Client: How does a nanobody grip a mostly helical surface crowded with carboxylates and offering little hydrocarbon? My target is an addiction module component from Povalibacter.

The target sequence is: MSQQQDRTDDAIADPSRQFKTPMDVLRDPKLDVDAKRAILESWKKDAELLSTATNENMTGGESPIPTLQDVNIALEKLEKLSGRVN

The starting nanobody is: DVQLQESGGGLVQAGGSLRLSCAASGSISSFKIMGWWRQAPGKEREFVARIILTVSTSLADSVKGRFTISIDSAENTLALQMNRLKPEDTAVYYCFARGSSKYWGQGTQVTVSS

Modelled complex:
Amino acid sequence: MSQQQDRTDDAIADPSRQFKTPMDVLRDPKLDVDAKRAILESWKKDAELLSTATNENMTGGESPIPTLQDVNIALEKLEKLSGRVN
Amino acid sequence: DVQLQESGGGLVQAGGSLRLSCAASGSISSFKIMGWWRQAPGKEREFVARIILTVSTSLADSVKGRFTISIDSAENTLALQMNRLKPEDTAVYYCFARGSSKYWGQGTQVTVSS
């Protein structure tokens, strides 16, 4: 029980290192809904911060919009699967 | 290096409330996660609540609807409001913080009498 919460905290701390895609979070059978939401919400914040940094640099780097979009899609599907209203 | 110090524990009758506080020596903005774990006599330490800074909160099923976790950025503290306390909530409560490293407080005793 506590070992699962430690794994959840590690994934919250660094989601993209622990999962290849946001949808992989939904597919993980060891995570409950609250853990999946926590991980995806953390990933969303990471993607938003990266997007802000990219926009402030005029280097012509690609926007992380696709990654943020992927996280938002996964969050929407999670809430639909859990029976919560989006 | 960060030090965490809990306060607010004590003895309370069942049905009562307590508010725990955790003061951090460094800026809490450097952490991604803060939370509370507890350990009852003869049991393993168990998760109670977590807050992902600027993002969301989570609570163990056994305390949902009774406990609330929050951060006071101005005071640089983490709080746990515990309502409708039960004897089963009796434990040492530990403050926890995670960034690149994990930090634990020394614990504060909460005792709920029947």

Consultant: Burying carboxylates strips away their water, so they need polar partners. At the start, binder Lys32, Arg50 and Arg98 pair with target Asp46, Asp9 and Asp10, respectively, while binder Ile33 and Ile52 rest against target Ile12. Numbering is sequential along each chain. All structures and binding outcomes here are computed rather than measured.

Client: How does R50V compare with the starting design in affinity?

Consultant: It is predicted to fall short. Binder Arg50, in CDR2, forms a salt bridge with target Asp9 and lies against Ile12. With valine, no reliable pose emerges, perhaps because a short hydrocarbon cannot supply that polar contact. The start remains our baseline, the best design so far.

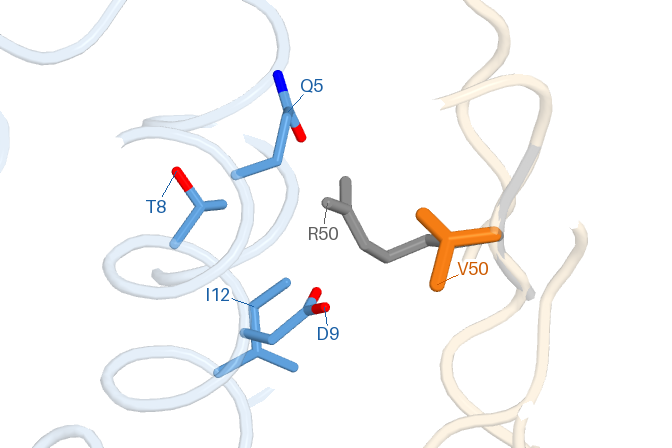
R50V is laid onto the earlier pose near target Gln5, Asp9 and Ile12, with the old side chain gray, the new one orange and target residues blue. These views use one predicted model apiece and draw its polar contacts as dashes; the description keeps to bonds found in a majority of the models.

Client: Would S56R+S58L hurt the binder's grip?

Consultant: Yes, it is expected to weaken binding. In the baseline's CDR2, Ser56 only grazes target Glu41, and Ser58 has no steady partner. Arginine might seem suited to a nearby glutamate, but the variant cannot be placed confidently, so contacts do not explain the decline.

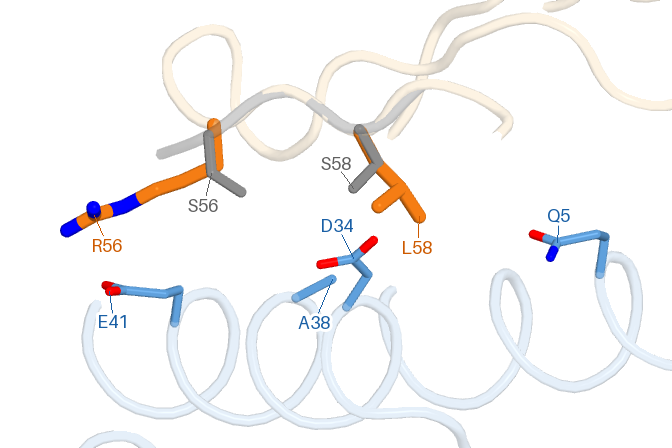
S56R+S58L is laid onto the earlier pose near target Gln5, Asp34, Ala38 and Glu41.

Client: Is the binder worse after I33R+R98T?

Consultant: Yes, it is predicted to bind worse. Binder Ile33 in CDR1 touches target Ile12, while binder Arg98 in CDR3 pairs with target Asp10 and leans on Ala13. The variant has no dependable pose. Putting charge on a hydrophobic contact or removing the salt bridge could each be responsible.

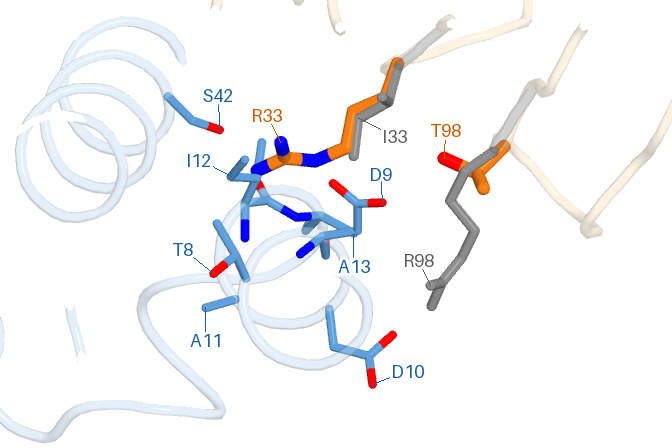
I33R+R98T is overlaid on the earlier pose beside target Asp10, Ile12 and Ala13.

Client: Would R50V+S56G+K102D bind better or worse than the baseline?

Consultant: Neither; predicted binding is about the same, though in a different pose. Binder Val50 meets target Leu50 in place of Asp9 and Ile12. Binder position 56 moves from grazing target Glu41 to brushing Met58 through Gly61, and CDR3 position 102 trades light contact with target Asp6 and Asp10 for Lys45. This says little about valine's fit in the original pose, and the baseline stays.

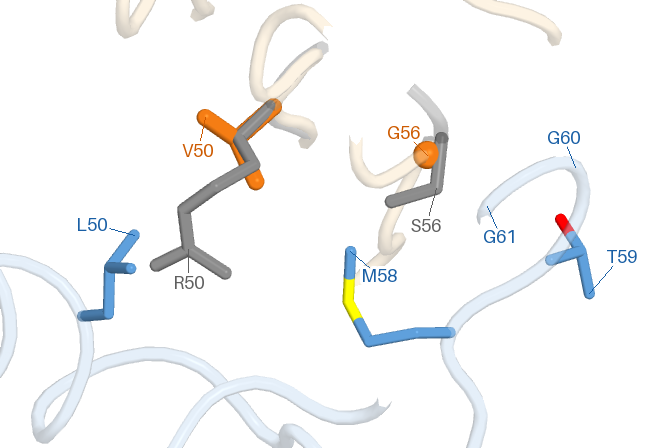
R50V+S56G is shown with the old binder laid onto the new pose, near target Leu50 and Met58 through Gly61.

Client: Does S58N improve binding?

Consultant: Yes, predicted binding improves greatly. Binder Ser58 has no steady contact, and Asn58 only brushes target Ala38, which hardly explains the gain. Elsewhere, binder Trp37 gains contact with target Asp6, binder Arg50 hydrogen-bonds to the backbone of target Gln5, and binder Lys102 pairs with target Asp10. The effect may be an indirect settling of the interface. S58N is carried forward.

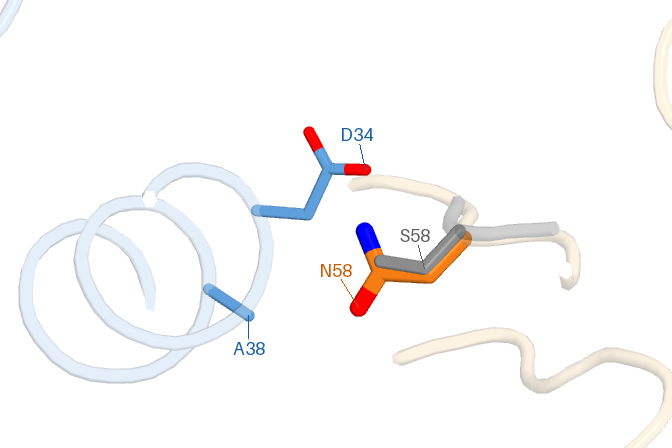
S58N is shown with target Asp34 and Ala38.

Client: How does R50Q+S56M+G99N compare with this baseline?

Consultant: It outperforms it in the predictions. Binder Gln50 gives up arginine's salt bridge and its contact with target Ile12, but hydrogen-bonds to target Gln5 and Asp9. Binder Met56 exchanges serine's hydrogen bond to target Glu41 for packing against Arg37, Ala38 and Glu41, plausibly because even charged residues offer hydrocarbon stems. CDR3 position 99 grazes target Ala13 before and after.

Among other shifts, binder Leu53 reaches target Glu41 and binder Asn58 bonds to target Gln5, while binder Lys64 loses its salt bridge to target Asp34. This comparison cannot divide the credit, and all three changes join the baseline.

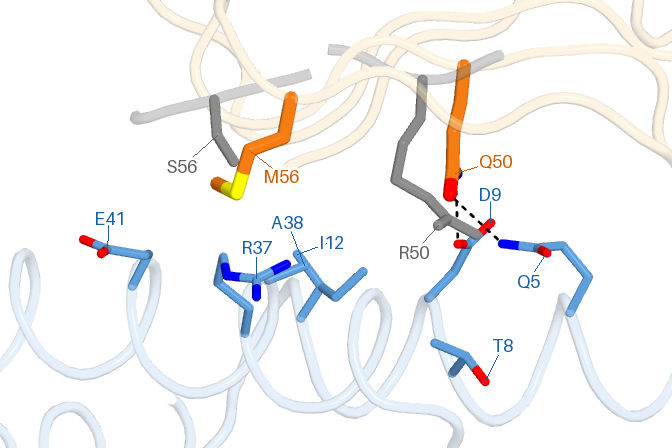
R50Q+S56M is shown with target Gln5, Asp9, Arg37, Ala38 and Glu41.

Client: Would L53V+N58I+N99K hurt the grip?

Consultant: Yes, modelled binding weakens sharply. In CDR2, Val53 loses leucine's contact with target Glu41, and Ile58 cannot keep asparagine's hydrogen bond to target Gln5, merely brushing Ala38. Binder Gln50 also lets go of target Gln5, while binder Lys99 still only grazes target Ala13. Lost reach and lost hydrogen bonds could both contribute.

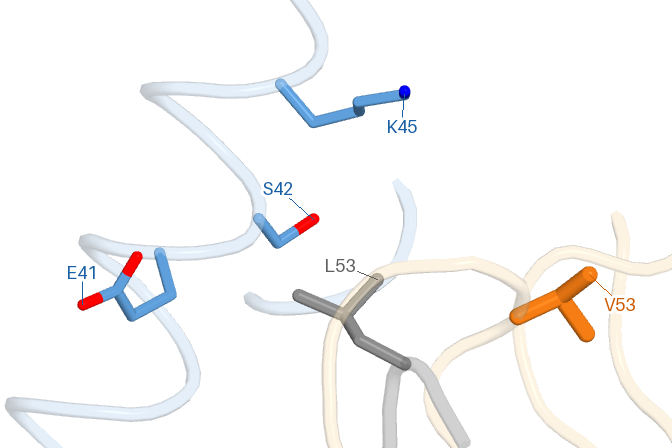
L53V is shown with target Glu41, Ser42 and Lys45.

Client: Is the binder worse after F96L+S101T?

Consultant: No, it is predicted to bind better. In CDR3, Phe96 skims target Asp9, whereas Leu96 has no steady contact, and neither serine nor threonine has one at 101. Binder Lys102 gains a salt bridge to target Asp6, and binder Arg98 shifts its packing from target Asp10 and Ala13 to Asp9 while keeping its salt bridge. The changes may help the loop present its positive charges. Both are kept.

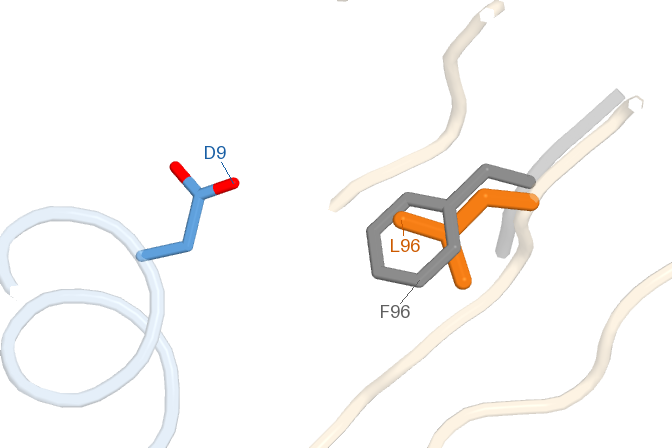
F96L is shown with target Asp9.

Client: Would S29P+L53I+R98A bind better or worse than that baseline?

Consultant: Far worse, by prediction. Binder Ala98 loses arginine's salt bridge to target Asp10 and its packing on Asp9. Binder Ile53 loses the contacts that leucine now makes with target Glu41 and Ser42. CDR1 position 29 has no steady contact either way, though proline could constrain the loop. No single change can be blamed.

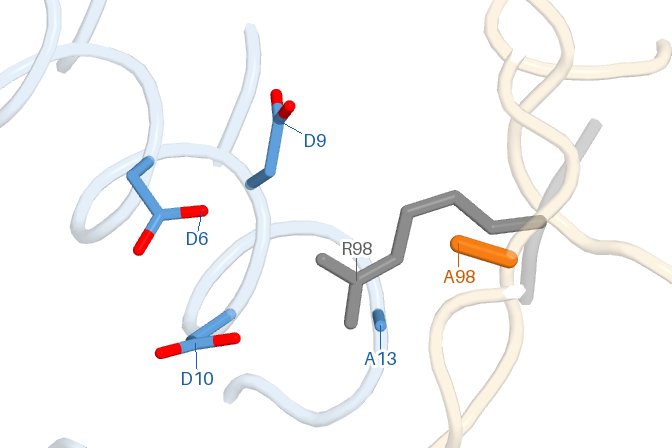
R98A is shown with target Asp6, Asp9, Asp10 and Ala13.

Client: Does Q50R+N58D improve binding?

Consultant: No, computed binding declines. Binder Arg50 regains the salt bridge to target Asp9 in place of glutamine's hydrogen bonds, and binder Asp58 loses asparagine's bond to target Gln5. Framework residues Trp37 and Phe47 also lose contacts near the target's amino terminus. An added carboxylate may be unwelcome on this acidic surface, but its effect is not isolated.

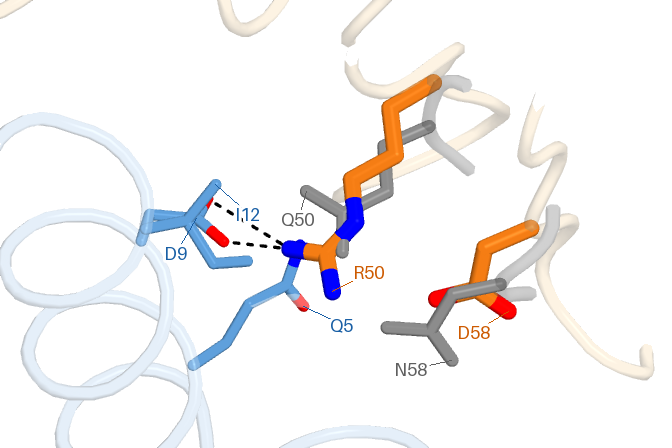
Q50R+N58D is shown with target Gln5, Asp9 and Ile12.

Client: How does K32V+I33T compare with the baseline?

Consultant: Its predicted affinity falls far short. In CDR1, Lys32 pairs with target Asp46 and hydrogen-bonds to Ser42 and the backbone of Ala13, while binder Ile33 rests on target Asp9 and Ile12. The variant yields no trustworthy pose. Valine cannot make lysine's polar bonds, and threonine offers less hydrocarbon than isoleucine, so either loss could matter.

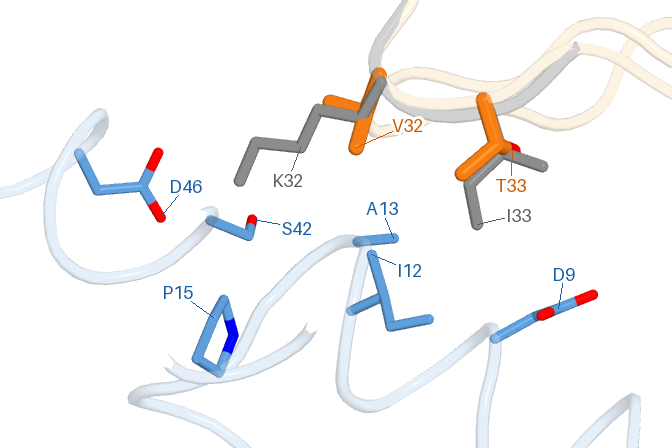
K32V+I33T is laid onto the earlier pose near target Asp9, Ile12, Ala13, Ser42 and Asp46.

Client: Would S29Q+I33A+R98Y hurt the grip?

Consultant: Yes, it is expected to weaken binding severely, and no convincing pose emerges. Binder Ser29 has no steady contact to lose. Alanine at binder position 33 probably covers target Ile12 poorly, and tyrosine at 98 lacks the charge to pair with target Asp10, though these effects cannot be separated.

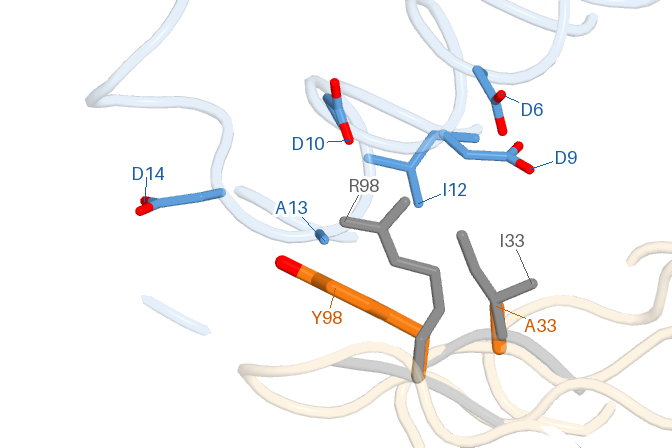
I33A+R98Y is overlaid on the earlier pose beside target Asp9, Asp10, Ile12 and Ala13.

Client: Is the binder worse after L53V alone?

Consultant: Yes, it is predicted to bind far worse. Binder Leu53 lies against target Glu41 and Ser42, and valine holds neither. Binder Val55 picks up target Glu41, apparently without compensating, while binder Asn58 loses its bond to target Gln5. Isoleucine also loses contact at 53, so leucine's reach and its branching farther from the backbone probably matter.

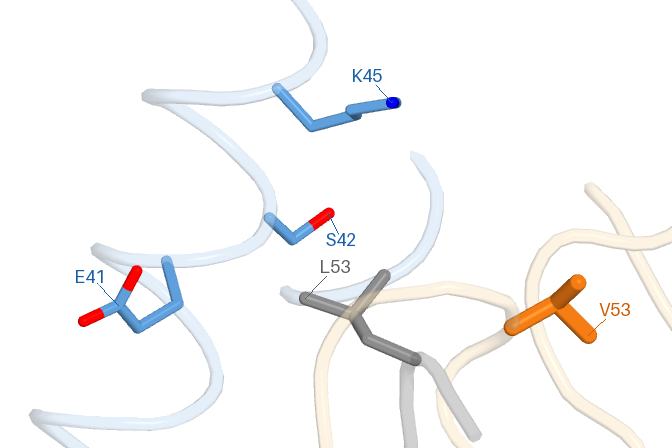
L53V is shown beside target Glu41, Ser42 and Lys45.

Client: Would Q50R alone bind better or worse?

Consultant: Worse than the baseline, as modelled. Binder Arg50 lies against target Gln5 and Asp9 and forms a salt bridge with the latter, replacing glutamine's hydrogen bonds to both. Binder Trp37 loses target Ser2 and Gln5, and the backbone of binder Phe47 loses its bond to target Ser2. The smaller amide seems to let that end of the target settle against the framework.

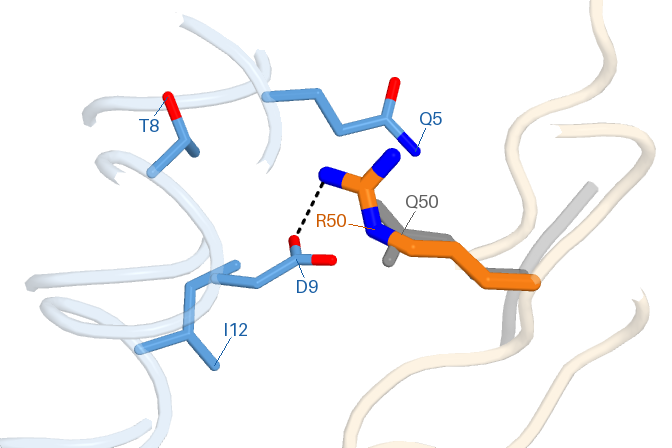
Q50R is shown with target Gln5, Thr8, Asp9 and Ile12.

Client: Does I33E improve binding?

Consultant: No, predicted binding drops steeply. Binder Ile33 sits against target Asp9 and Ile12, and the glutamate variant cannot be placed reliably. A carboxylate there would probably repel the aspartate and make a poor partner for the isoleucine.

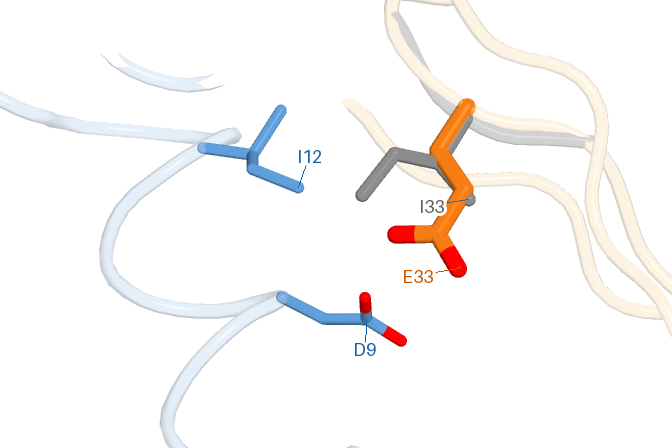
I33E is laid onto the earlier pose near target Asp9 and Ile12.

Client: How does I52L+L53F+N99F compare with the baseline?

Consultant: It falls far short in the predictions. In CDR2, Leu52 keeps isoleucine's contact with target Ile12 but loses Ala38, and binder Phe53 shifts from target Glu41 and Ser42 to Ser42 and Lys45. Binder Met56 also loses target Glu41, while binder Phe99 only grazes target Ala13, as asparagine does. Altered shapes may spoil the fit along this helix, though the individual effects are unknown.

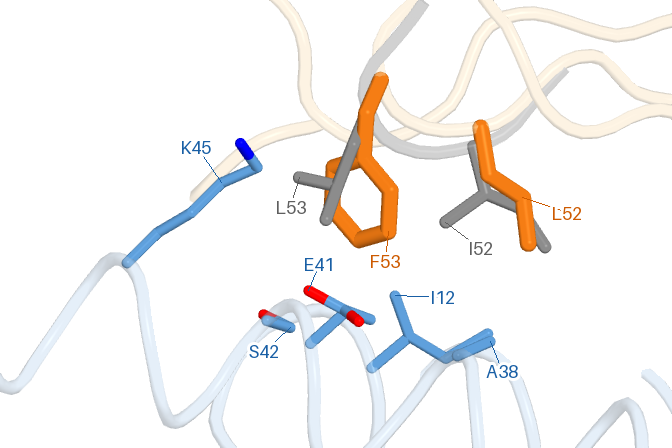
I52L+L53F is shown with target Ile12, Ala38, Glu41, Ser42 and Lys45.

Client: Which design is best overall?

Consultant: The one carrying R50Q+S56M+S58N+F96L+G99N+S101T. It is predicted to bind far better than the start, with a confidently modelled interface.

Its sequence is: DVQLQESGGGLVQAGGSLRLSCAASGSISSFKIMGWWRQAPGKEREFVAQIILTVMTNLADSVKGRFTISIDSAENTLALQMNRLKPEDTAVYYCLARNSTKYWGQGTQVTVSS

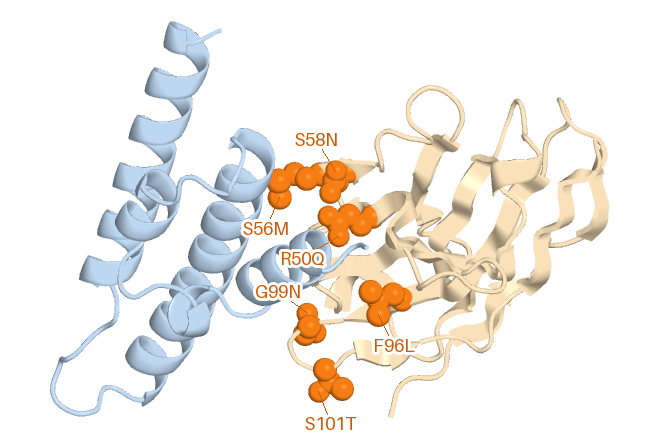
The whole final complex is shown with the target pale blue, the binder pale orange and side chains that differ from the start as orange spheres.

Client: What does this target want from a binder?

Consultant: The predictions favor positive charge at particular places: binder Lys32, Arg98 and Lys102 facing target Asp46, Asp10 and Asp6, respectively, although no variant tests these singly. Around target Gln5 they favor neutral amides, binder Gln50 and Asn58, with framework Trp37 and Phe47 holding the target's amino-terminal end.

They also favor closely fitted hydrophobic side chains: binder Ile33 and Ile52 on target Ile12, and binder Leu53 and Met56 along the helix bearing target Glu41. Binder Leu96 and Thr101 are favored as a pair, apparently indirectly.

The predictions argue against charge at binder position 33, a shorter side chain at 53, and combinations that remove Lys32 or Arg98. Even on this acidic surface, a salt bridge is not always preferred: at position 50, glutamine is predicted to bind better than arginine.